# Antibody Fv variants against Prophage PssSM-03

The target was Prophage PssSM-03, from Gammaproteobacteria.

Target sequence: MSTVFDMDLFLTGVLTGSHTTRQRHLRQAKAIQTAIAERWQRDNPWTWQRKHLSWFLNHHLNQHTQSTRYYYLLTMQLLTRRLGKSWQFNL

Starting Fv, numbered sequentially along each chain: VH: EVQLVESGAEVKKPGSSVKVSCKASGGTFRRYAYSWVRQAPGQGLEWMGRITPELGVIRYAQKFQGRVTITADESTSTAYMELSSLRSEDTAVYYCARSPSNGSYYALAYWGQGTTVTVSS VL: QSALTQPASVSGSLGQSVTISCTGTSSNTIAWDDVSWYQQHPGKAPNLMIYDDKRPSGVSNRFSGSKSGNTASLTISGLQAEDEADYYCSSIDLSLRTVFGGGTKLTVL

Modelled complex:
Amino acid sequence: MSTVFDMDLFLTGVLTGSHTTRQRHLRQAKAIQTAIAERWQRDNPWTWQRKHLSWFLNHHLNQHTQSTRYYYLLTMQLLTRRLGKSWQFNL
Amino acid sequence: EVQLVESGAEVKKPGSSVKVSCKASGGTFRRYAYSWVRQAPGQGLEWMGRITPELGVIRYAQKFQGRVTITADESTSTAYMELSSLRSEDTAVYYCARSPSNGSYYALAYWGQGTTVTVSS
Amino acid sequence: QSALTQPASVSGSLGQSVTISCTGTSSNTIAWDDVSWYQQHPGKAPNLMIYDDKRPSGVSNRFSGSKSGNTASLTISGLQAEDEADYYCSSIDLSLRTVFGGGTKLTVL
């Protein structure tokens, strides 16, 4: 059975903050996962490169407000930490 | 073997709607992307939209946003495209197409036979 | 819709090579790792010839794709009469919508 990589499980050890904050991070991480899977068929974050996250922030969200993009950046930092990477992104 | 079989030709009046079906075989239906592409007489290919059932994603061409609805029924392995508020310029052959078995959701590896929709008063 | 430009027509002699170009606007630059090419004979559905750098099973190795900068190219070597057809390039925009070029009519002389 083909299923999308389990983002809930992947982020269990790094989600912190209020219930509302954790739910936002999870929803945004799943949105990022869906976009990257649609574009490159890579639903598994362990296969992602910096360019995939940079693309999401700066090109896929290009018509969104700076505030919305900022909140996604926070979620991307969480993802980058979970992956053990030191990637940095600019708005 | 992969096959996409579309519903039959339709003659429609301006202002009405048309719904074209695309029955897919040869593979696990939900694993692929299904696009709708039309071609007016003597014209080029025009992409209308895509559904990717496994991801729950539907994308529409900006030109058709608000008039086109693309759906899929996994239990019958059938994709649908409905175009509303028909005009004479909507007269075209409507194709469904499926992504390849691996690689890309965007390449259109398998094509239906085409459904001719004629819009006339 | 507006994003991919192809020449309206190209021609080549039997046995020669021809290249069909597909040039994007600047808004389209991130899409070049998913370029596809389609051949369409009159009255028939299009047929996928190249997607990215791959040929589907059954497509002659006379067909090859390449890309550089903001331009993708389809090269057909050893032209044969059956290569006479319309050719379309395709890629995706920043919102993951598919864009087709306007098409190129290939005439084999």

All structures and binding outcomes described here were predicted by computation, not measured.

## Round 1: heavy-chain R59N

Heavy-chain R59N was predicted to impair binding, so the starting design remained the incumbent. In CDR-H2, R59 had lain against target E38 and formed a salt bridge with it. The variant could not be placed reliably, but the shorter, neutral asparagine presumably gave up that charge pairing.

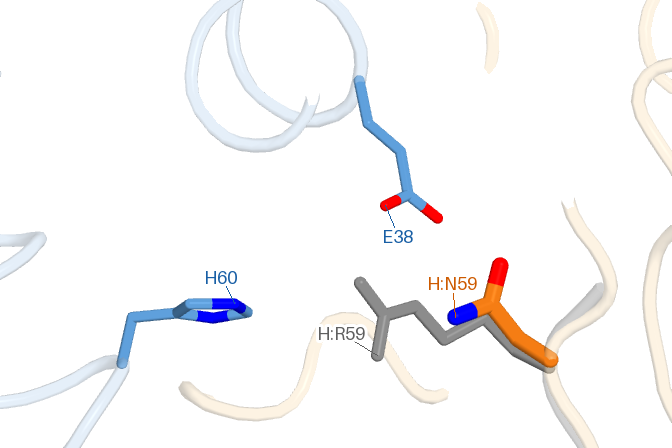
Heavy-chain R59N overlaid on the incumbent's pose, with the old side chain in gray, the new one in orange and target E38 and H60 in blue. Each close-up shows one of several predicted models, with close polar atoms joined by dashes; only those that persist from model to model count as bonds in the text.

## Round 2: heavy-chain R50N

The calculation disfavored heavy-chain R50N, and it was not kept. R50, also in CDR-H2, had made its own salt bridge to target E38. No dependable pose emerged, though the result suggested that this glutamate was best met by both arginines together.

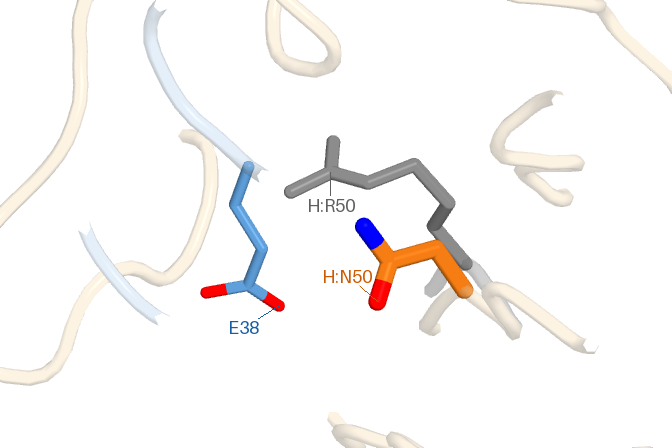
Heavy-chain R50N beside target E38.

## Round 3: heavy-chain L55M

Heavy-chain L55M was inferior to the incumbent by the score and was dropped. The CDR-H2 leucine had rested on target A37 and E38, in a helix. Methionine is also hydrophobic, but its longer, more flexible side chain may have fitted less neatly. The variant's pose was too uncertain to check this.

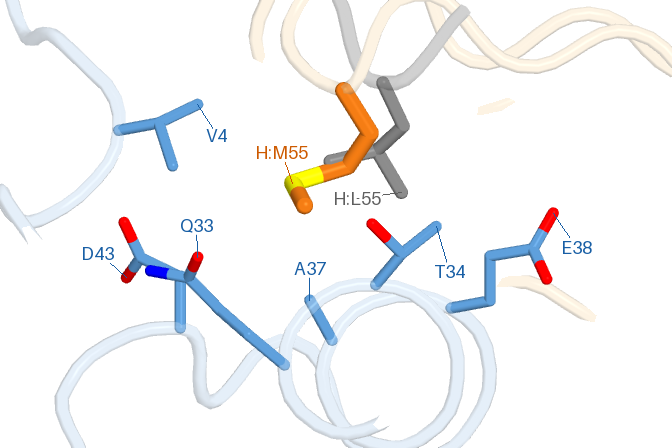
Heavy-chain L55M among target V4, Q33, T34, A37, E38 and D43.

## Round 4: heavy-chain E54R

Heavy-chain E54R was predicted to improve binding greatly, and the variant became the incumbent. The CDR-H2 glutamate had hydrogen-bonded to target S2. Arginine instead bonded to the backbone of target T3 and formed a salt bridge with target D43, so the charge reversal plausibly turned repulsion into attraction.

The pose also shifted, which may have contributed. Heavy-chain Y105 gained a backbone-to-backbone hydrogen bond with target E38, while target R39 gained packing from light-chain D34 and a salt bridge from light-chain D52. Heavy-chain Y106 lost its bond to the target E38 backbone, and light-chain I92 and L96 stopped packing against target R39 and E38, respectively.

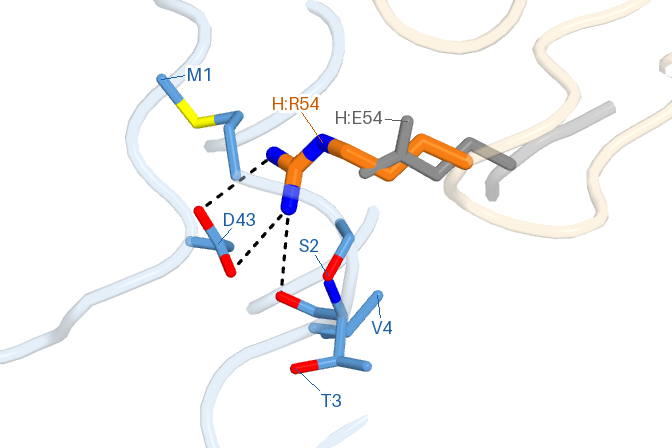
Heavy-chain E54R with target M1, S2, T3, V4 and D43.

## Round 5: heavy-chain Y105K

Heavy-chain Y105K was predicted to destabilize the complex severely, and the incumbent stood. The CDR-H3 tyrosine had covered target A37, E38 and Q41 besides making its backbone bond, whereas lysine found no lasting contact. A broad aromatic ring probably suited this surface better than a flexible, charged chain.

Elsewhere, heavy-chain Y106 gained bonds to the target backbone and light-chain L96 traded target A35 for E38. Target R39 lost the light-chain D34 packing and D52 salt bridge.

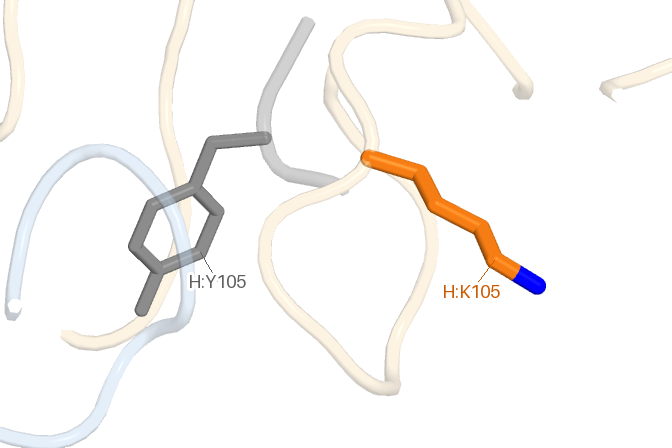
Heavy-chain Y105K, with the incumbent overlaid on the new pose and no target residue near enough to draw.

## Round 6: light-chain L96D

Light-chain L96D was strongly disfavored by the calculation and was discarded. In CDR-L3, L96 had nestled against target A35, W55 and H60. The variant had no trustworthy pose, but putting a carboxylate on this largely nonpolar, aromatic patch would be expected to cost both packing and hydration.

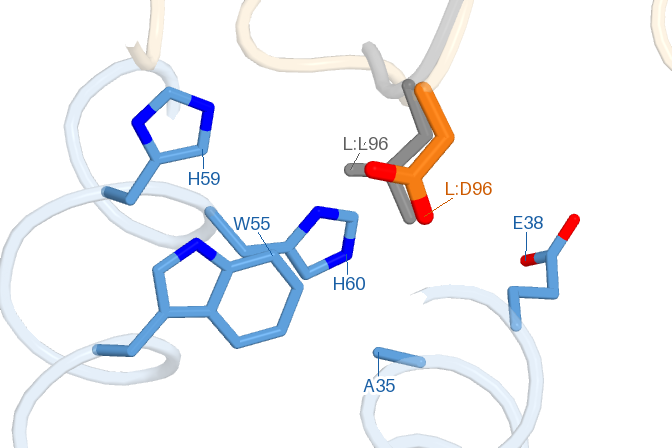
Light-chain L96D overlaid on the incumbent's pose, with target A35, E38, W55, H59 and H60.

## Round 7: light-chain D34A

Light-chain D34A was far superior by the score and was carried forward. The CDR-L1 aspartate had packed against target R39 and formed a salt bridge with it, while alanine only grazed it. The light-chain D52 salt bridge to that arginine also disappeared, as did the heavy-chain Y105 backbone bond and Y106 packing at target E38.

In exchange, the heavy-chain S104 backbone bonded to target Q41, and light-chain I92 and L96 regained their packing on target R39 and E38. The local contacts did not explain so large a gain. Possibly the smaller, neutral residue spared the burial of a charge and let neighboring loops settle.

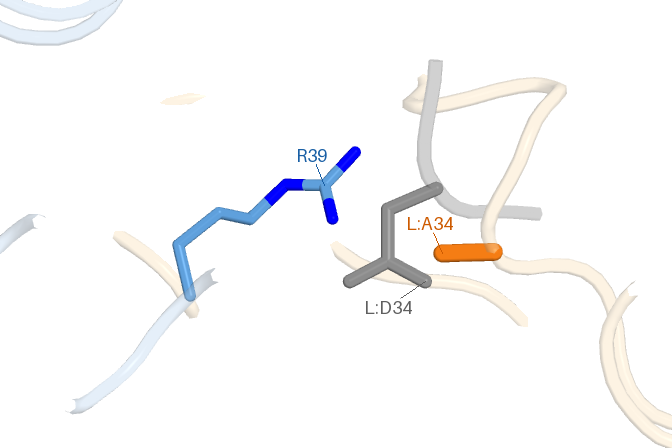
Light-chain D34A beside target R39.

## Round 8: heavy-chain R54L and light-chain L94S

Together, heavy-chain R54L and light-chain L94S were predicted to stabilize the complex, and both entered the incumbent. Heavy-chain L54 exchanged the arginine's hydrogen bond and salt bridge for packing along target S2, T3 and V4.

In CDR-L3, light-chain L94 had leaned on target H59 and N62, with its backbone bonded to target H60. Serine kept the H59 packing and the H60 bond, and added hydrogen bonds to the H59 backbone and to N62. A small hydroxyl seemed suited to that polar edge, although neither replacement could be credited alone.

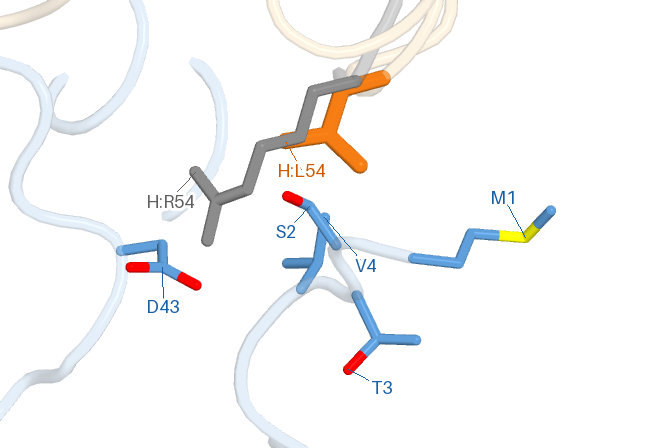
Heavy-chain R54L with target M1, S2, T3, V4 and D43.

## Round 9: light-chain T29D

Light-chain T29D left predicted binding about the same and was not adopted. The CDR-L1 threonine had made no persistent contact, whereas aspartate touched target H59 and hydrogen-bonded to it. The new bond may only have repaid the cost of drawing the carboxylate out of water.

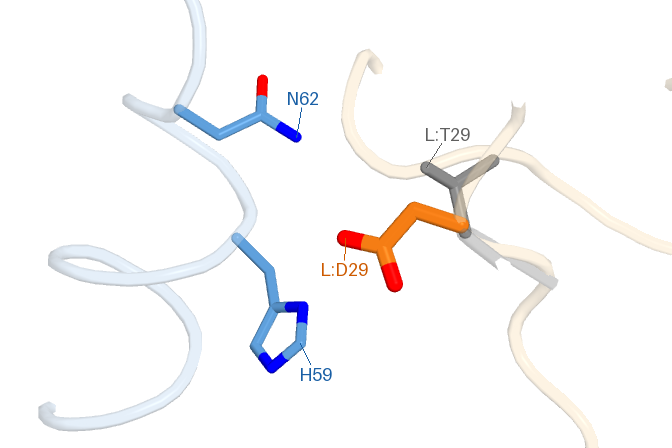
Light-chain T29D near target H59 and N62.

## Round 10: heavy-chain Y106V and light-chain D33P

The pairing of heavy-chain Y106V with light-chain D33P was predicted to impair binding, and neither was retained. Heavy-chain position 106, in CDR-H3, only brushed target E38 and R39 with either side chain. In CDR-L1, proline lost the aspartate's salt bridge to target R39 and scarcely reached R39 or W40. Light-chain L96 picked up packing on target A35. The missing bridge was a plausible cause, but either replacement could also have disturbed its loop.

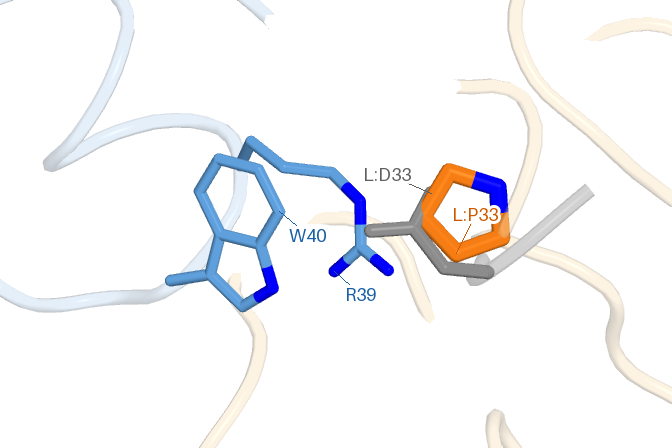
Light-chain D33P near target R39 and W40, with the incumbent overlaid on the new pose.

## Round 11: heavy-chain L55H and R59E

Heavy-chain L55H with R59E was far inferior by the score, leaving the incumbent in place. L55 had covered target A37 and E38, and R59 had paired with E38. The variant could not be positioned with confidence. The new glutamate would be expected to repel target E38, and histidine is more polar than leucine, but their shares of the loss were not separable.

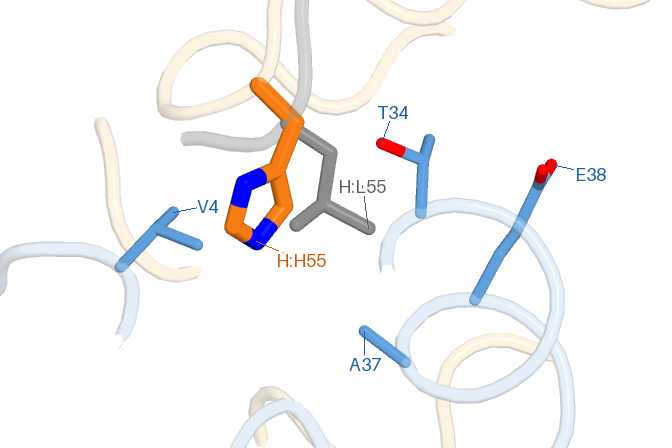
Heavy-chain L55H overlaid on the incumbent's pose, with target V4, T34, A37 and E38.

## Round 12: heavy-chain R59Y

The calculation heavily disfavored heavy-chain R59Y, so arginine stayed. Tyrosine still lay against target E38, and heavy-chain T52 gained a hydrogen bond to that residue, but the salt bridge from position 59 was gone. Taken with the asparagine and glutamate variants, this suggested that the position needed positive charge as well as contact.

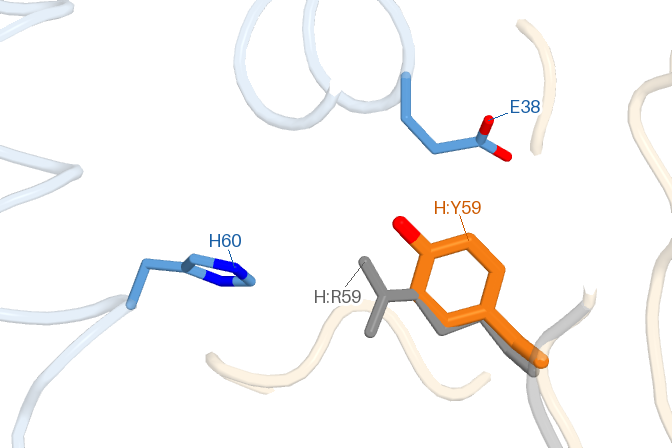
Heavy-chain R59Y with target E38 and H60.

## Round 13: heavy-chain G103R and light-chain D33Q

Heavy-chain G103R combined with light-chain D33Q was predicted to impair binding sharply, and both were set aside. The CDR-H3 glycine had bonded to target Q41 through its backbone, while arginine made only glancing contact. Light-chain Q33 lost the salt bridge to target R39 and merely skimmed R39 and W40.

As with proline, removing the charge at light-chain position 33 accompanied a loss, though it was never tested alone. Glycine may also have allowed a backbone shape that arginine could not easily adopt.

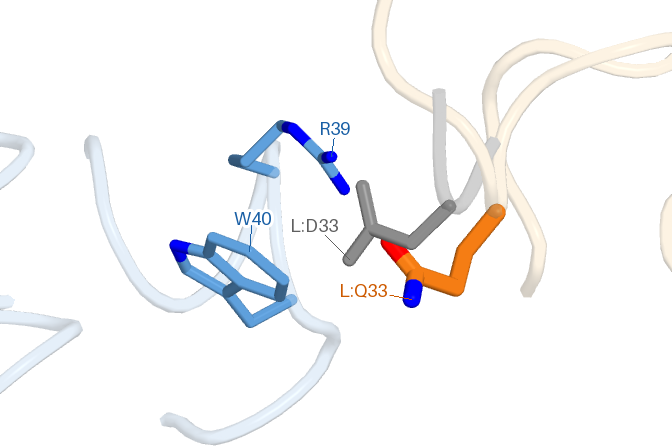
Light-chain D33Q beside target R39 and W40.

## Round 14: light-chain L96W

Light-chain L96W was predicted to destabilize the complex greatly and was not carried forward. Tryptophan kept the leucine's contacts with target E38, R39, W55 and H60 and added A35, while heavy-chain R30 gained packing on target S2. However, target E38 lost its salt bridge from heavy-chain R50 and packing from heavy-chain R59, and light-chain I92 came off target R39. The bulky ring probably wedged these neighbors away.

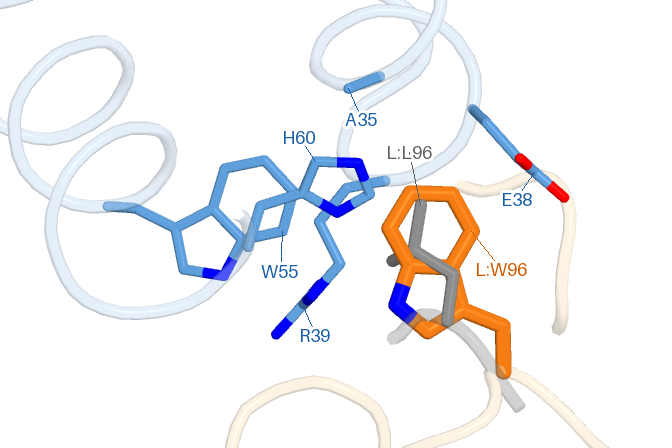
Light-chain L96W among target A35, E38, R39, W55 and H60.

## Round 15: heavy-chain L108M

Heavy-chain L108M was roughly level with the incumbent by the score, and leucine was kept. Neither side chain at this CDR-H3 position engaged the target consistently, which probably explained why a conservative replacement mattered so little.

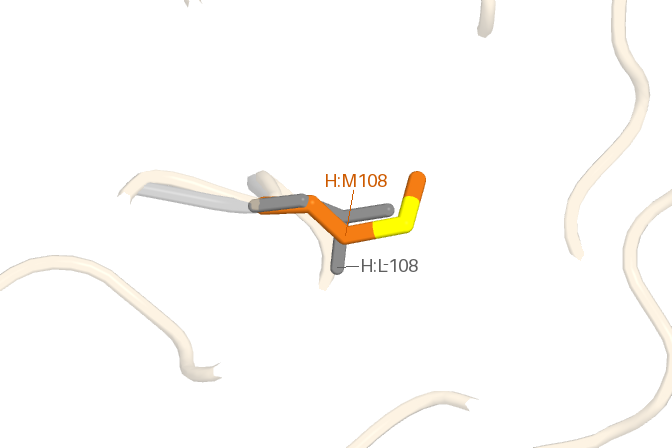
Heavy-chain L108M, with no target residue close enough to show.

## The final design

The best design was the incumbent from round 8, which carried heavy-chain E54L and light-chain D34A and L94S relative to the start. It was far superior to the starting Fv by the score, and its interface was predicted with confidence.

Final sequence: VH: EVQLVESGAEVKKPGSSVKVSCKASGGTFRRYAYSWVRQAPGQGLEWMGRITPLLGVIRYAQKFQGRVTITADESTSTAYMELSSLRSEDTAVYYCARSPSNGSYYALAYWGQGTTVTVSS VL: QSALTQPASVSGSLGQSVTISCTGTSSNTIAWDAVSWYQQHPGKAPNLMIYDDKRPSGVSNRFSGSKSGNTASLTISGLQAEDEADYYCSSIDSSLRTVFGGGTKLTVL

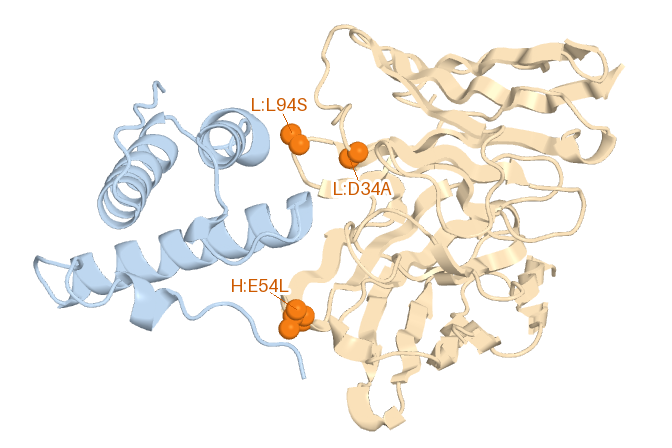
The whole final complex, with the target in pale blue, the binder in pale orange and side chains that differ from the start as orange spheres.

## What the predictions favored against this target

The predictions favored complementary charges around target E38 and R39: heavy-chain R50 and R59 for the glutamate and, on less direct evidence, light-chain D33 for the arginine. More acid was not always better, since alanine was much preferred at light-chain position 34.

Around those charges, the calculation favored leucine at heavy-chain position 55, tyrosine at heavy-chain position 105, and a medium-sized hydrophobic residue, light-chain L96, against target W55 and H60. At the edges, it preferred heavy-chain L54 along the target's N-terminus together with the small, polar light-chain S94 by target H59 and N62. The heavy-chain G103 and S104 backbones met target Q41.

The predictions argued against removing either arginine from target E38, placing an acid at heavy-chain position 54, trading heavy-chain Y105 for lysine, and putting an acid or a bulky ring at light-chain position 96.